Q: A phenylalanine stands out in an aspartate-rich loop of the target, a DUF3828 domain-containing protein from Weeksellaceae. What does a nanobody need to bind there?

The target sequence is: MKKFILPVILLSFVTSCNSNNSSSSSTENKVENEVKDSVKPSDVNYNVALDFMNNYVDYIMDTIGKINQDEYNKQNELLTQSFKDRYKFVQDSAYKVEPEVGLDFDPIVDGQDFPDKGFKIKSIDKATGLVTLQGIDWQDFEVILKVVNENNKSLVNGSGIINIPTDKQAKR

The starting nanobody is: QLQLVESGGGLVQAGGSMRLSCAASGSTFTYAMGWHRQAPGKQRELVAAIIGDRANYDDSVKGRFTISRDNTKNTVYLQMNSLKVEDTAVYYCARWNPLGPDKVYWGQGTQVTVSS

The predicted pose of the binder on its target:
């Protein structure tokens, strides 16, 4: 059995999150967490969407010694707690309705199949934090991820059907 | 109904080679296929698996066994080289969807016996 234990999420701020009028200059944009890419150089790292999804494809493809999905999600430092909670809710709810199979598709890739060569970034919408990925050798397979900034860390808050509004999900 | 039909087992001397085949029928889903083995008195263990074109191997067979597939025939092959007495087991073909559900379809098994 292959296990890994991700580091506990550390408080990553050295400076208090309390913004006040006398606050010293800081290099972080976390106070308001607004998109100011014309003022601050790319503090939001949208590549975490690509990193997460391609690591997820590798996880799916590694069948020997693979830890279960719930444990994989709990240990994944690229995911928000909201993602982890929503994923568990969706899966638990599906198993209540269909105990033998639960969902008949993967909610993270939003499909019954996936690009086994992985993904590349097709587009980034910085206003919404939505990232469109497409399969490297399956260009018609798209999946939408949501990136947010939490405590000066770029994290994946949504993928596929998880925390992605239905009208923003990839067409199938 | 999905069925897995194995062939290619038998008796072989240590150091020899053998190729197992497993044909699947009745499926339209993308799938993983692989081989498990069960030696007398032991639990069934995964030996090799293929998903897409990525092969995975248990450490005990890496470098000696090669899994491959022909998707036009829904058939997976296990080429076993440099066979050892410890490879003696019933080999079972297996098929599953790597994205779920957690149902595994098994073949009937084929005996591989490696003599010293």
């Amino acid at each position: 059995m292959k296990k890994f234990i991700l580091p506990v999420i550390l408080l990553s701020f050295v400076t208090s999150c309390n913004s006040n009028n006398s606050s010293s200059s800081s290099t972080e944009n976390k106070v308001e967490n607004e998109v100011k890419d014309s003022v601050k150089p790319s503090d939001v790292n949208y590549n975490v969407a690509l990193d997460f999804m391609n690591n997820y494809v590798d996880y799916i493809m590694d069948t020997i010694g693979k830890i279960n999905q719930d444990e994989y999600n709990k240990q994944n430092e690229l995911l928000t707690q909201s993602f982890k909670d929503r994923y568990k809710f969706v899966q638990d709810s599906a198993y209540k309705v269909e105990p033998e199979v639960g969902l008949d598709f993967d909610p993270i890739v939003d499909g019954q199949d996936f690009p086994d060569k992985g993904f590349k970034i097709k587009s980034i919408d910085k206003a919404t934090g939505l990232v469109t990925l497409q399969g490297i050798d399956w260009q018609d397979f798209e999946v939408i991820l949501k990136v947010v900034n939490e405590n000066n860390k770029s994290l994946v808050n949504g993928s596929g059907i998880i925390n992605i509004p239905t009208d923003k999900q990839a067409k199938r | 109904q999905l069925q897995l039909v194995e062939s290619g087992g038998g008796l072989v001397q240590a150091g020899g080679s053998m190729r197992l085949s497993c044909a699947a029928s009745g499926s339209t889903f993308t799938y993983a296929m692989g081989w498990h083995r069960q030696a007398p008195g032991k639990q069934r263990e995964l030996v090799a698996a293929i998903i897409g074109d990525r092969a995975n191997y248990d450490d005990s067979v890496k470098g000696r066994f090669t899994i491959s597939r022909d998707n036009t025939k829904n058939t997976v092959y296990l080429q076993m080289n440099s066979l050892k007495v410890e490879d003696t087991a019933v080999y079972y073909c297996a098929r599953w969807n790597p994205l779920g559900p957690d149902k595994v379809y098994w073949g009937q098994g084929t005996q591989v016996t490696v003599s010293s």

A: Comparing each variant with the current lead, the best design so far, gives a picture. All structures and effects here come from a structure prediction model, and real binding may differ. Numbering runs sequentially along each chain and follows no antibody scheme.

Q: What does p.Thr30Val + p.Asn56Asp do, in the binder's CDR1 and CDR2?

A: Predicted affinity falls. Neither the start nor this variant can be placed reliably on the target, so no contacts explain the drop. The start remains the current lead.

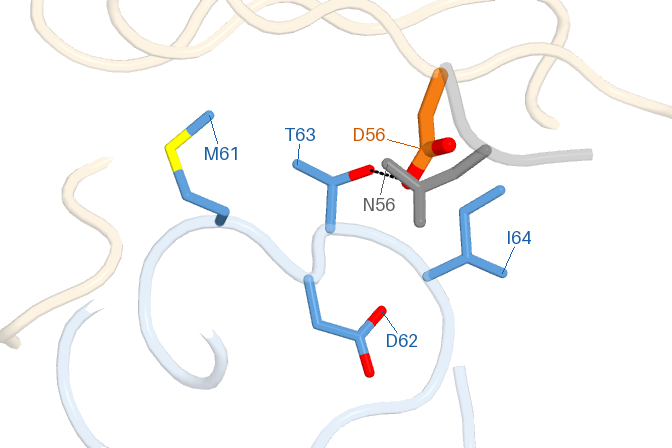
The p.Asn56Asp swap, with the old side chain in gray, the new one in orange, and target Met61, Asp62, Thr63 and Ile64 in blue. Here and below, any dashes link polar atoms that lie close in one sampled model; a bond that most other predictions lack is treated as absent in the text.

Q: And p.Ile51Val + p.Gly100Leu, in CDR2 and CDR3?

A: This variant is predicted to bind far more tightly, and both swaps carry forward. The binder now takes a well-defined position, with its Val51 against Met61 in a target helix and its Leu100 against the target's loop residues Asp104 and Phe105. Leucine offers a nonpolar surface that glycine lacks and may also steady CDR3, while valine may fit more easily beside the helix. Since the swaps come together, neither can take the credit alone.

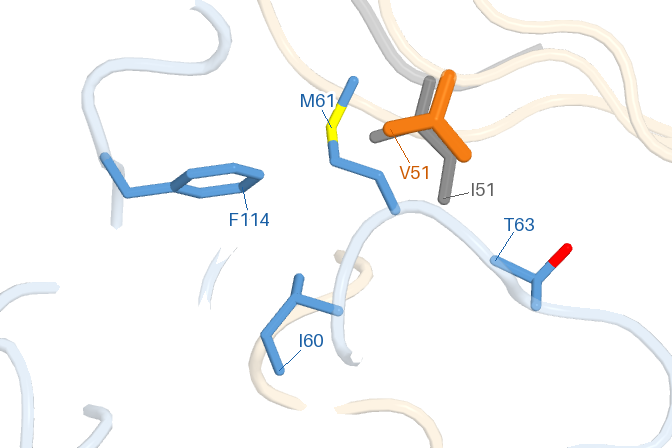
The p.Ile51Val swap beside target Ile60, Met61, Thr63 and Phe114.

Q: How does p.Asp53Ser + p.Leu100Gly compare?

A: It is predicted to bind worse than the current lead. In CDR2, Asp53 forms a salt bridge with target Lys117, whereas Ser53 makes a backbone hydrogen bond to target Asp116. Gly100 keeps no lasting contact where leucine meets target Asp104 and Phe105. The binder shifts, its Trp96 leaving target Thr63 and its Pro98 leaving target Ile60 and Phe114. The lost charge pair, the lost packing or both could be responsible.

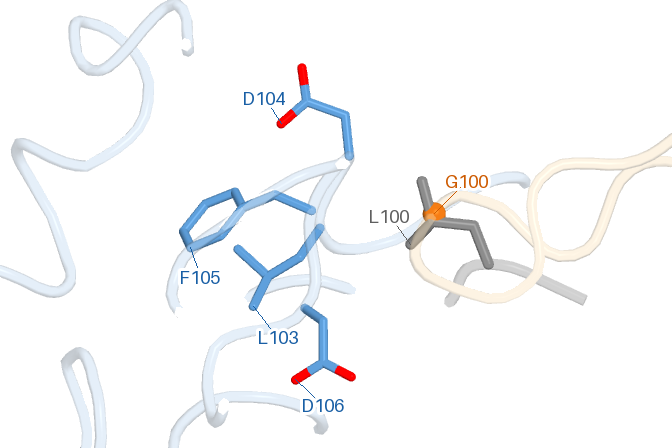
The p.Leu100Gly swap beside target Leu103, Asp104, Phe105 and Asp106.

Q: What about p.Asn97Thr, in CDR3?

A: The predicted effect is strongly negative. The binder's Asn97 hydrogen-bonds to the backbone of target Gln112, and with threonine there is no longer a trustworthy model of the complex. Threonine is also polar, but it is shorter and branches close to the backbone, so it probably cannot put a donor where the amide does.

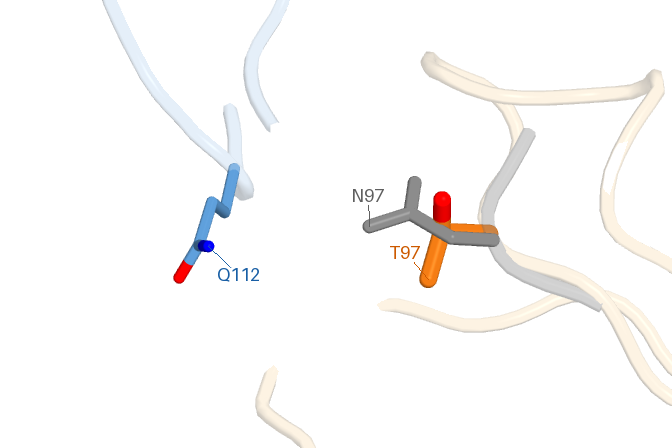
The p.Asn97Thr swap with target Gln112.

Q: What happens next door with p.Pro98Ile?

A: Predicted affinity falls sharply. The binder's Pro98 rests on target Ile60 and Phe114, and isoleucine keeps both while adding Met61. Elsewhere, however, binder Arg54 loses its salt bridge to target Asp62, binder Asn56 its hydrogen bond to the backbone of target Thr63, and binder Leu99 its contact with target Ile60. Proline's ring may hold CDR3 in a shape that the wider interface depends on.

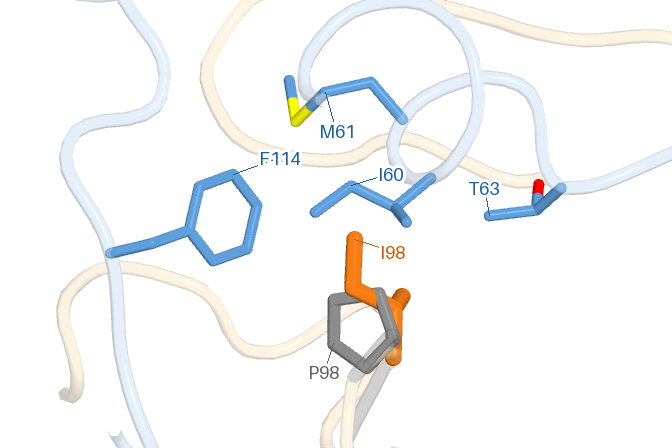
The p.Pro98Ile swap among target Ile60, Met61, Thr63 and Phe114.

Q: How does p.Leu99Arg fare?

A: It is predicted to be highly deleterious. The binder's Leu99 nestles among target Ile60, Asp106, Val109, Gln112, Asp113 and Phe114, the phenylalanine you mention. With arginine, the binder's placement becomes uncertain. The nearby aspartates might seem to invite a positive charge, but the spot appears to suit a compact hydrophobic side chain better than a long, charged one.

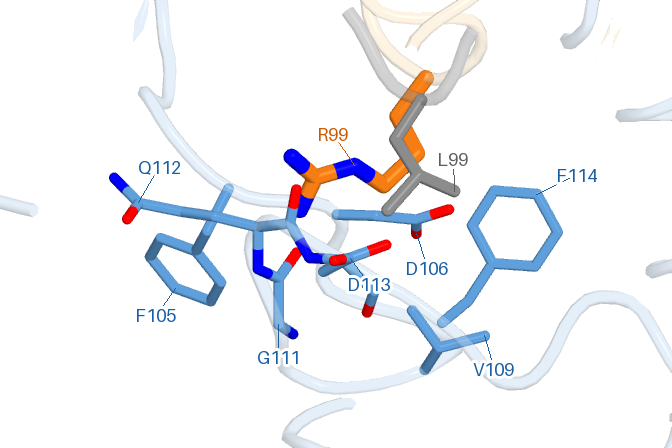
The p.Leu99Arg variant laid onto the earlier design's pose, near target Asp106, Val109, Gln112, Asp113 and Phe114.

Q: And p.Arg54Ser, in CDR2?

A: That variant is predicted to bind much more weakly. The binder's Arg54 forms salt bridges with target Asp58 and Asp62 and lies against Met61, while the serine variant yields no dependable arrangement. Arginine pairs a charged tip with a long aliphatic stem, which plausibly suits acids flanking a methionine. Serine has neither the charge nor the reach.

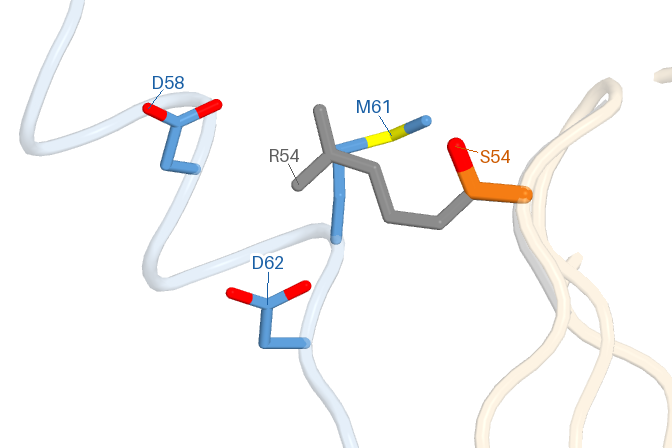
The p.Arg54Ser variant laid onto the earlier design's pose, near target Asp58, Met61 and Asp62.

Q: What does p.Val51Leu do?

A: Its predicted effect is negative. Like valine, leucine touches target Met61, and it also reaches Thr63. But target Asp62 loses both its salt bridge with binder Arg54 and its packing with binder Asn56. The longer side chain may nudge CDR2 out of position, so that an added contact costs more than it brings.

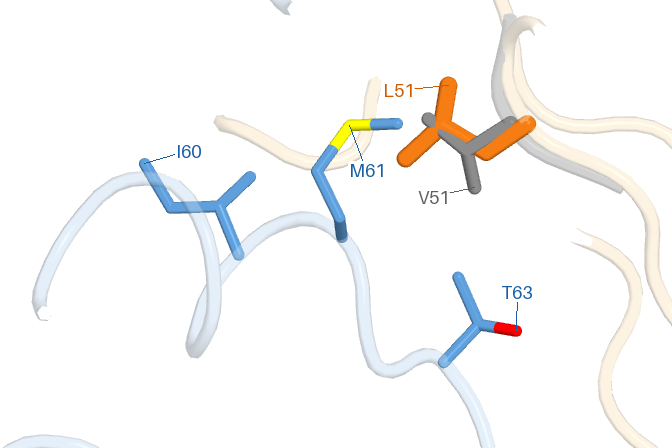
The p.Val51Leu swap beside target Ile60, Met61 and Thr63.

Q: What about p.Thr28Ile, in CDR1?

A: Predicted affinity rises, and this variant becomes the current lead, carrying Ile28 along with Val51 and Leu100. Neither threonine nor isoleucine stays in touch with the target at this position, so the contacts do not explain the gain.

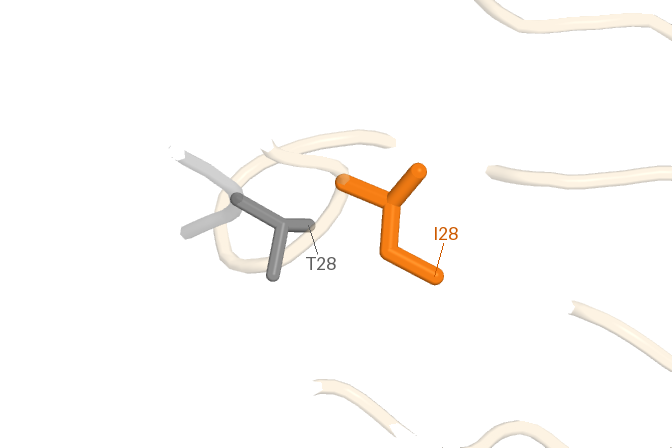
The p.Thr28Ile swap, with no target residue close enough to be drawn.

Q: How does p.Leu100Pro compare with that lead?

A: It is predicted to bind far worse. Proline keeps leucine's contacts with target Asp104 and Phe105 and adds Asp106. Yet binder Leu99 comes away from target Val109, and binder Asp102 loses its hydrogen bond to Tyr95 in a target helix. Proline restricts the backbone, and here it may bend CDR3 in a way that displaces its neighbours.

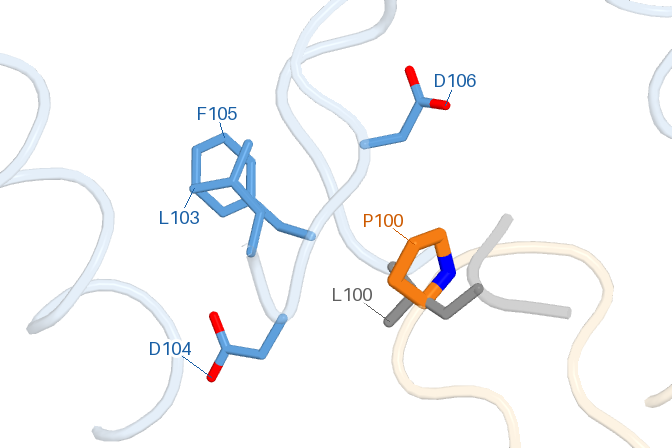
The p.Leu100Pro swap beside target Leu103, Asp104, Phe105 and Asp106.

Q: And p.Asp53Ser + p.Leu99Val?

A: Predicted affinity falls a long way. Binder position 53 trades its salt bridge with target Lys117 for a hydrogen bond. The binder's Val99 still meets target Ile60, Asp106, Gln112 and Phe114, but misses Val109 and Asp113. A new hydrogen bond from binder Asn56 to target Thr63 does not make up the difference. Valine may underfill the space that leucine occupies, though the two swaps' effects cannot be separated.

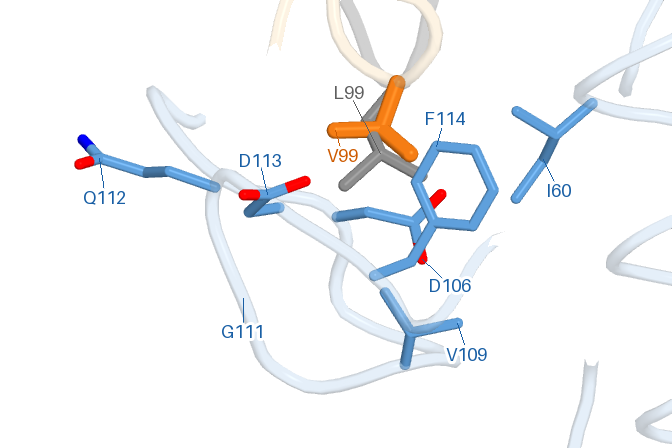
The p.Leu99Val swap among target Ile60, Asp106, Val109, Gln112, Asp113 and Phe114.

Q: What does p.Asp53Ser + p.Leu100Gly do now that the binder has Ile28?

A: The pair is predicted to be strongly deleterious. In place of the salt bridge, binder Ser53 hydrogen-bonds to target Asp116 and Lys117, while Gly100 again gives up leucine's packing. The binder shifts and brings its Pro101 against target Val101, but its Asn97 lets go of the backbone of target Gln112, and its Pro98 leaves target Ile60 and Phe114. The new contacts seem a poor exchange for a well-seated CDR3.

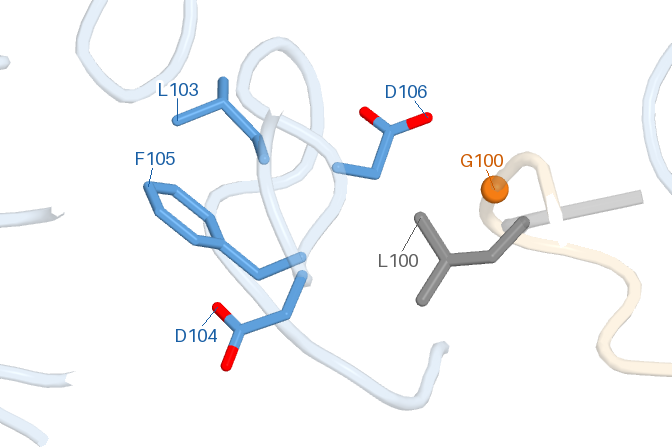
The p.Leu100Gly swap with target Leu103, Asp104, Phe105 and Asp106.

Q: And p.Pro98Ile on this background?

A: Once more, it is predicted to bind much more weakly. Isoleucine retains target Ile60 and Phe114, this time adding Thr63. Binder Arg54 again loses its salt bridge to target Asp62, and binder Leu99 loses target Val109. The repeated disturbance of CDR2 supports the idea that proline matters for its shape as well as its nonpolar surface.

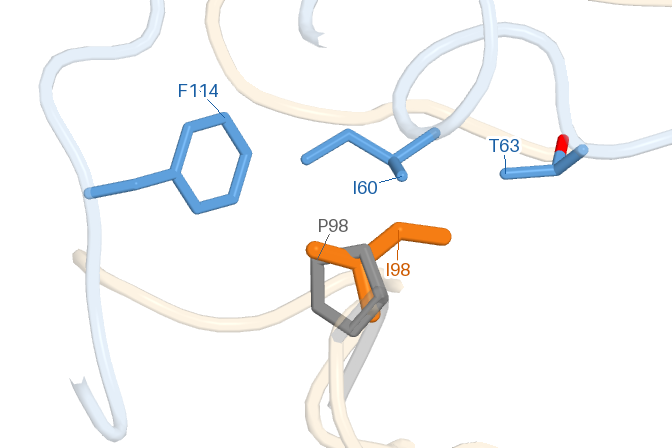
The p.Pro98Ile swap beside target Ile60, Thr63 and Phe114.

Q: What happens with p.Asn97Ser?

A: Predicted affinity falls. Serine only grazes target Gln112, where asparagine hydrogen-bonds to the backbone, and binder Pro98 slips off target Ile60. As with threonine, a short hydroxyl side chain seems unable to stand in for the amide.

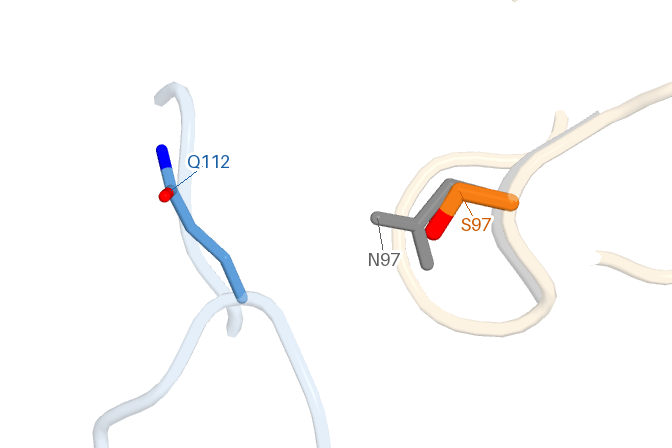
The p.Asn97Ser swap with target Gln112.

Q: How does p.Thr30Leu + p.Leu99Trp fare?

A: The predicted effect is large and negative. In the current lead, Thr30 only brushes target Asp113, whereas Leu99 is closely surrounded by target residues. The variant cannot be positioned with any confidence. Tryptophan's bulk is a plausible cause, although the CDR1 swap may contribute.

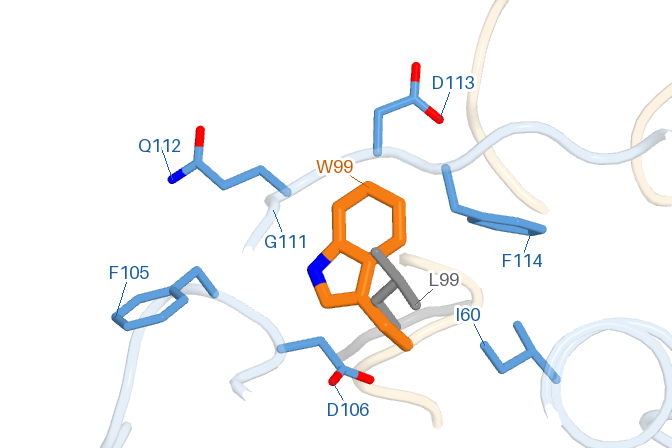
The p.Leu99Trp swap, with the variant laid onto the earlier design's pose, near target Ile60, Asp106, Gln112, Asp113 and Phe114.

Q: Which design ranks highest overall?

A: The one carrying p.Thr28Ile + p.Ile51Val + p.Gly100Leu. It is predicted to bind far better than the start, with a confidently modelled interface.

Its sequence is: QLQLVESGGGLVQAGGSMRLSCAASGSIFTYAMGWHRQAPGKQRELVAAIVGDRANYDDSVKGRFTISRDNTKNTVYLQMNSLKVEDTAVYYCARWNPLLPDKVYWGQGTQVTVSS

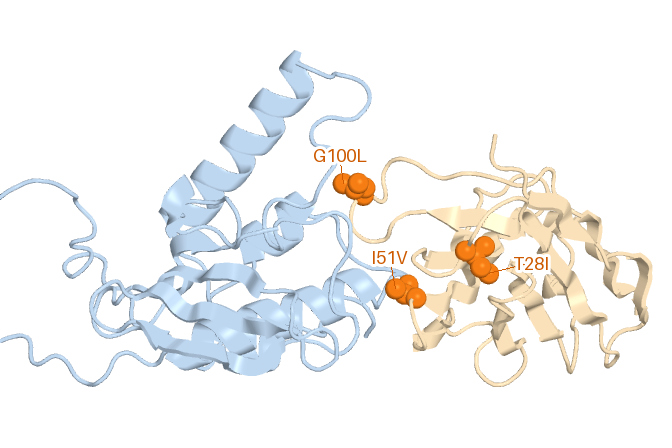
The whole final complex, with the target in pale blue, the binder in pale orange, and the side chains that differ from the start as orange spheres.

Q: So what does this target want from a binder?

A: The predictions favor a CDR3 fitted closely to the patch around target Phe114 and Ile60. On the binder, that means an amide at 97 to reach the backbone of target Gln112, proline at 98, a leucine-sized hydrophobic side chain at 99, and leucine at 100 against target Asp104 and Phe105. In CDR2, they favor a small valine at 51 on target Met61 and a long, positive arginine at 54 for target Asp58 and Asp62. An acid at 53 facing target Lys117 looks useful too, though it is never changed alone.

Other modelled contacts complete the interface: binder Asn56 with target Met61, Asp62 and Ile64, binder Trp96 with target Thr63, binder framework Leu46 with target Thr63 and Ile64, and binder Asp102 with target Tyr95. Isoleucine at binder position 28 is favored for no visible reason.

In the binder, the predictions argue against leucine at 51, losing the arginine at 54, short hydroxyl side chains at 97, isoleucine at 98, arginine at 99 and proline at 100. On the weaker evidence of paired swaps, they also disfavor a smaller or bulkier residue at 99 and glycine at 100. Above all, they discourage adding a local contact when it loosens those that other residues already make.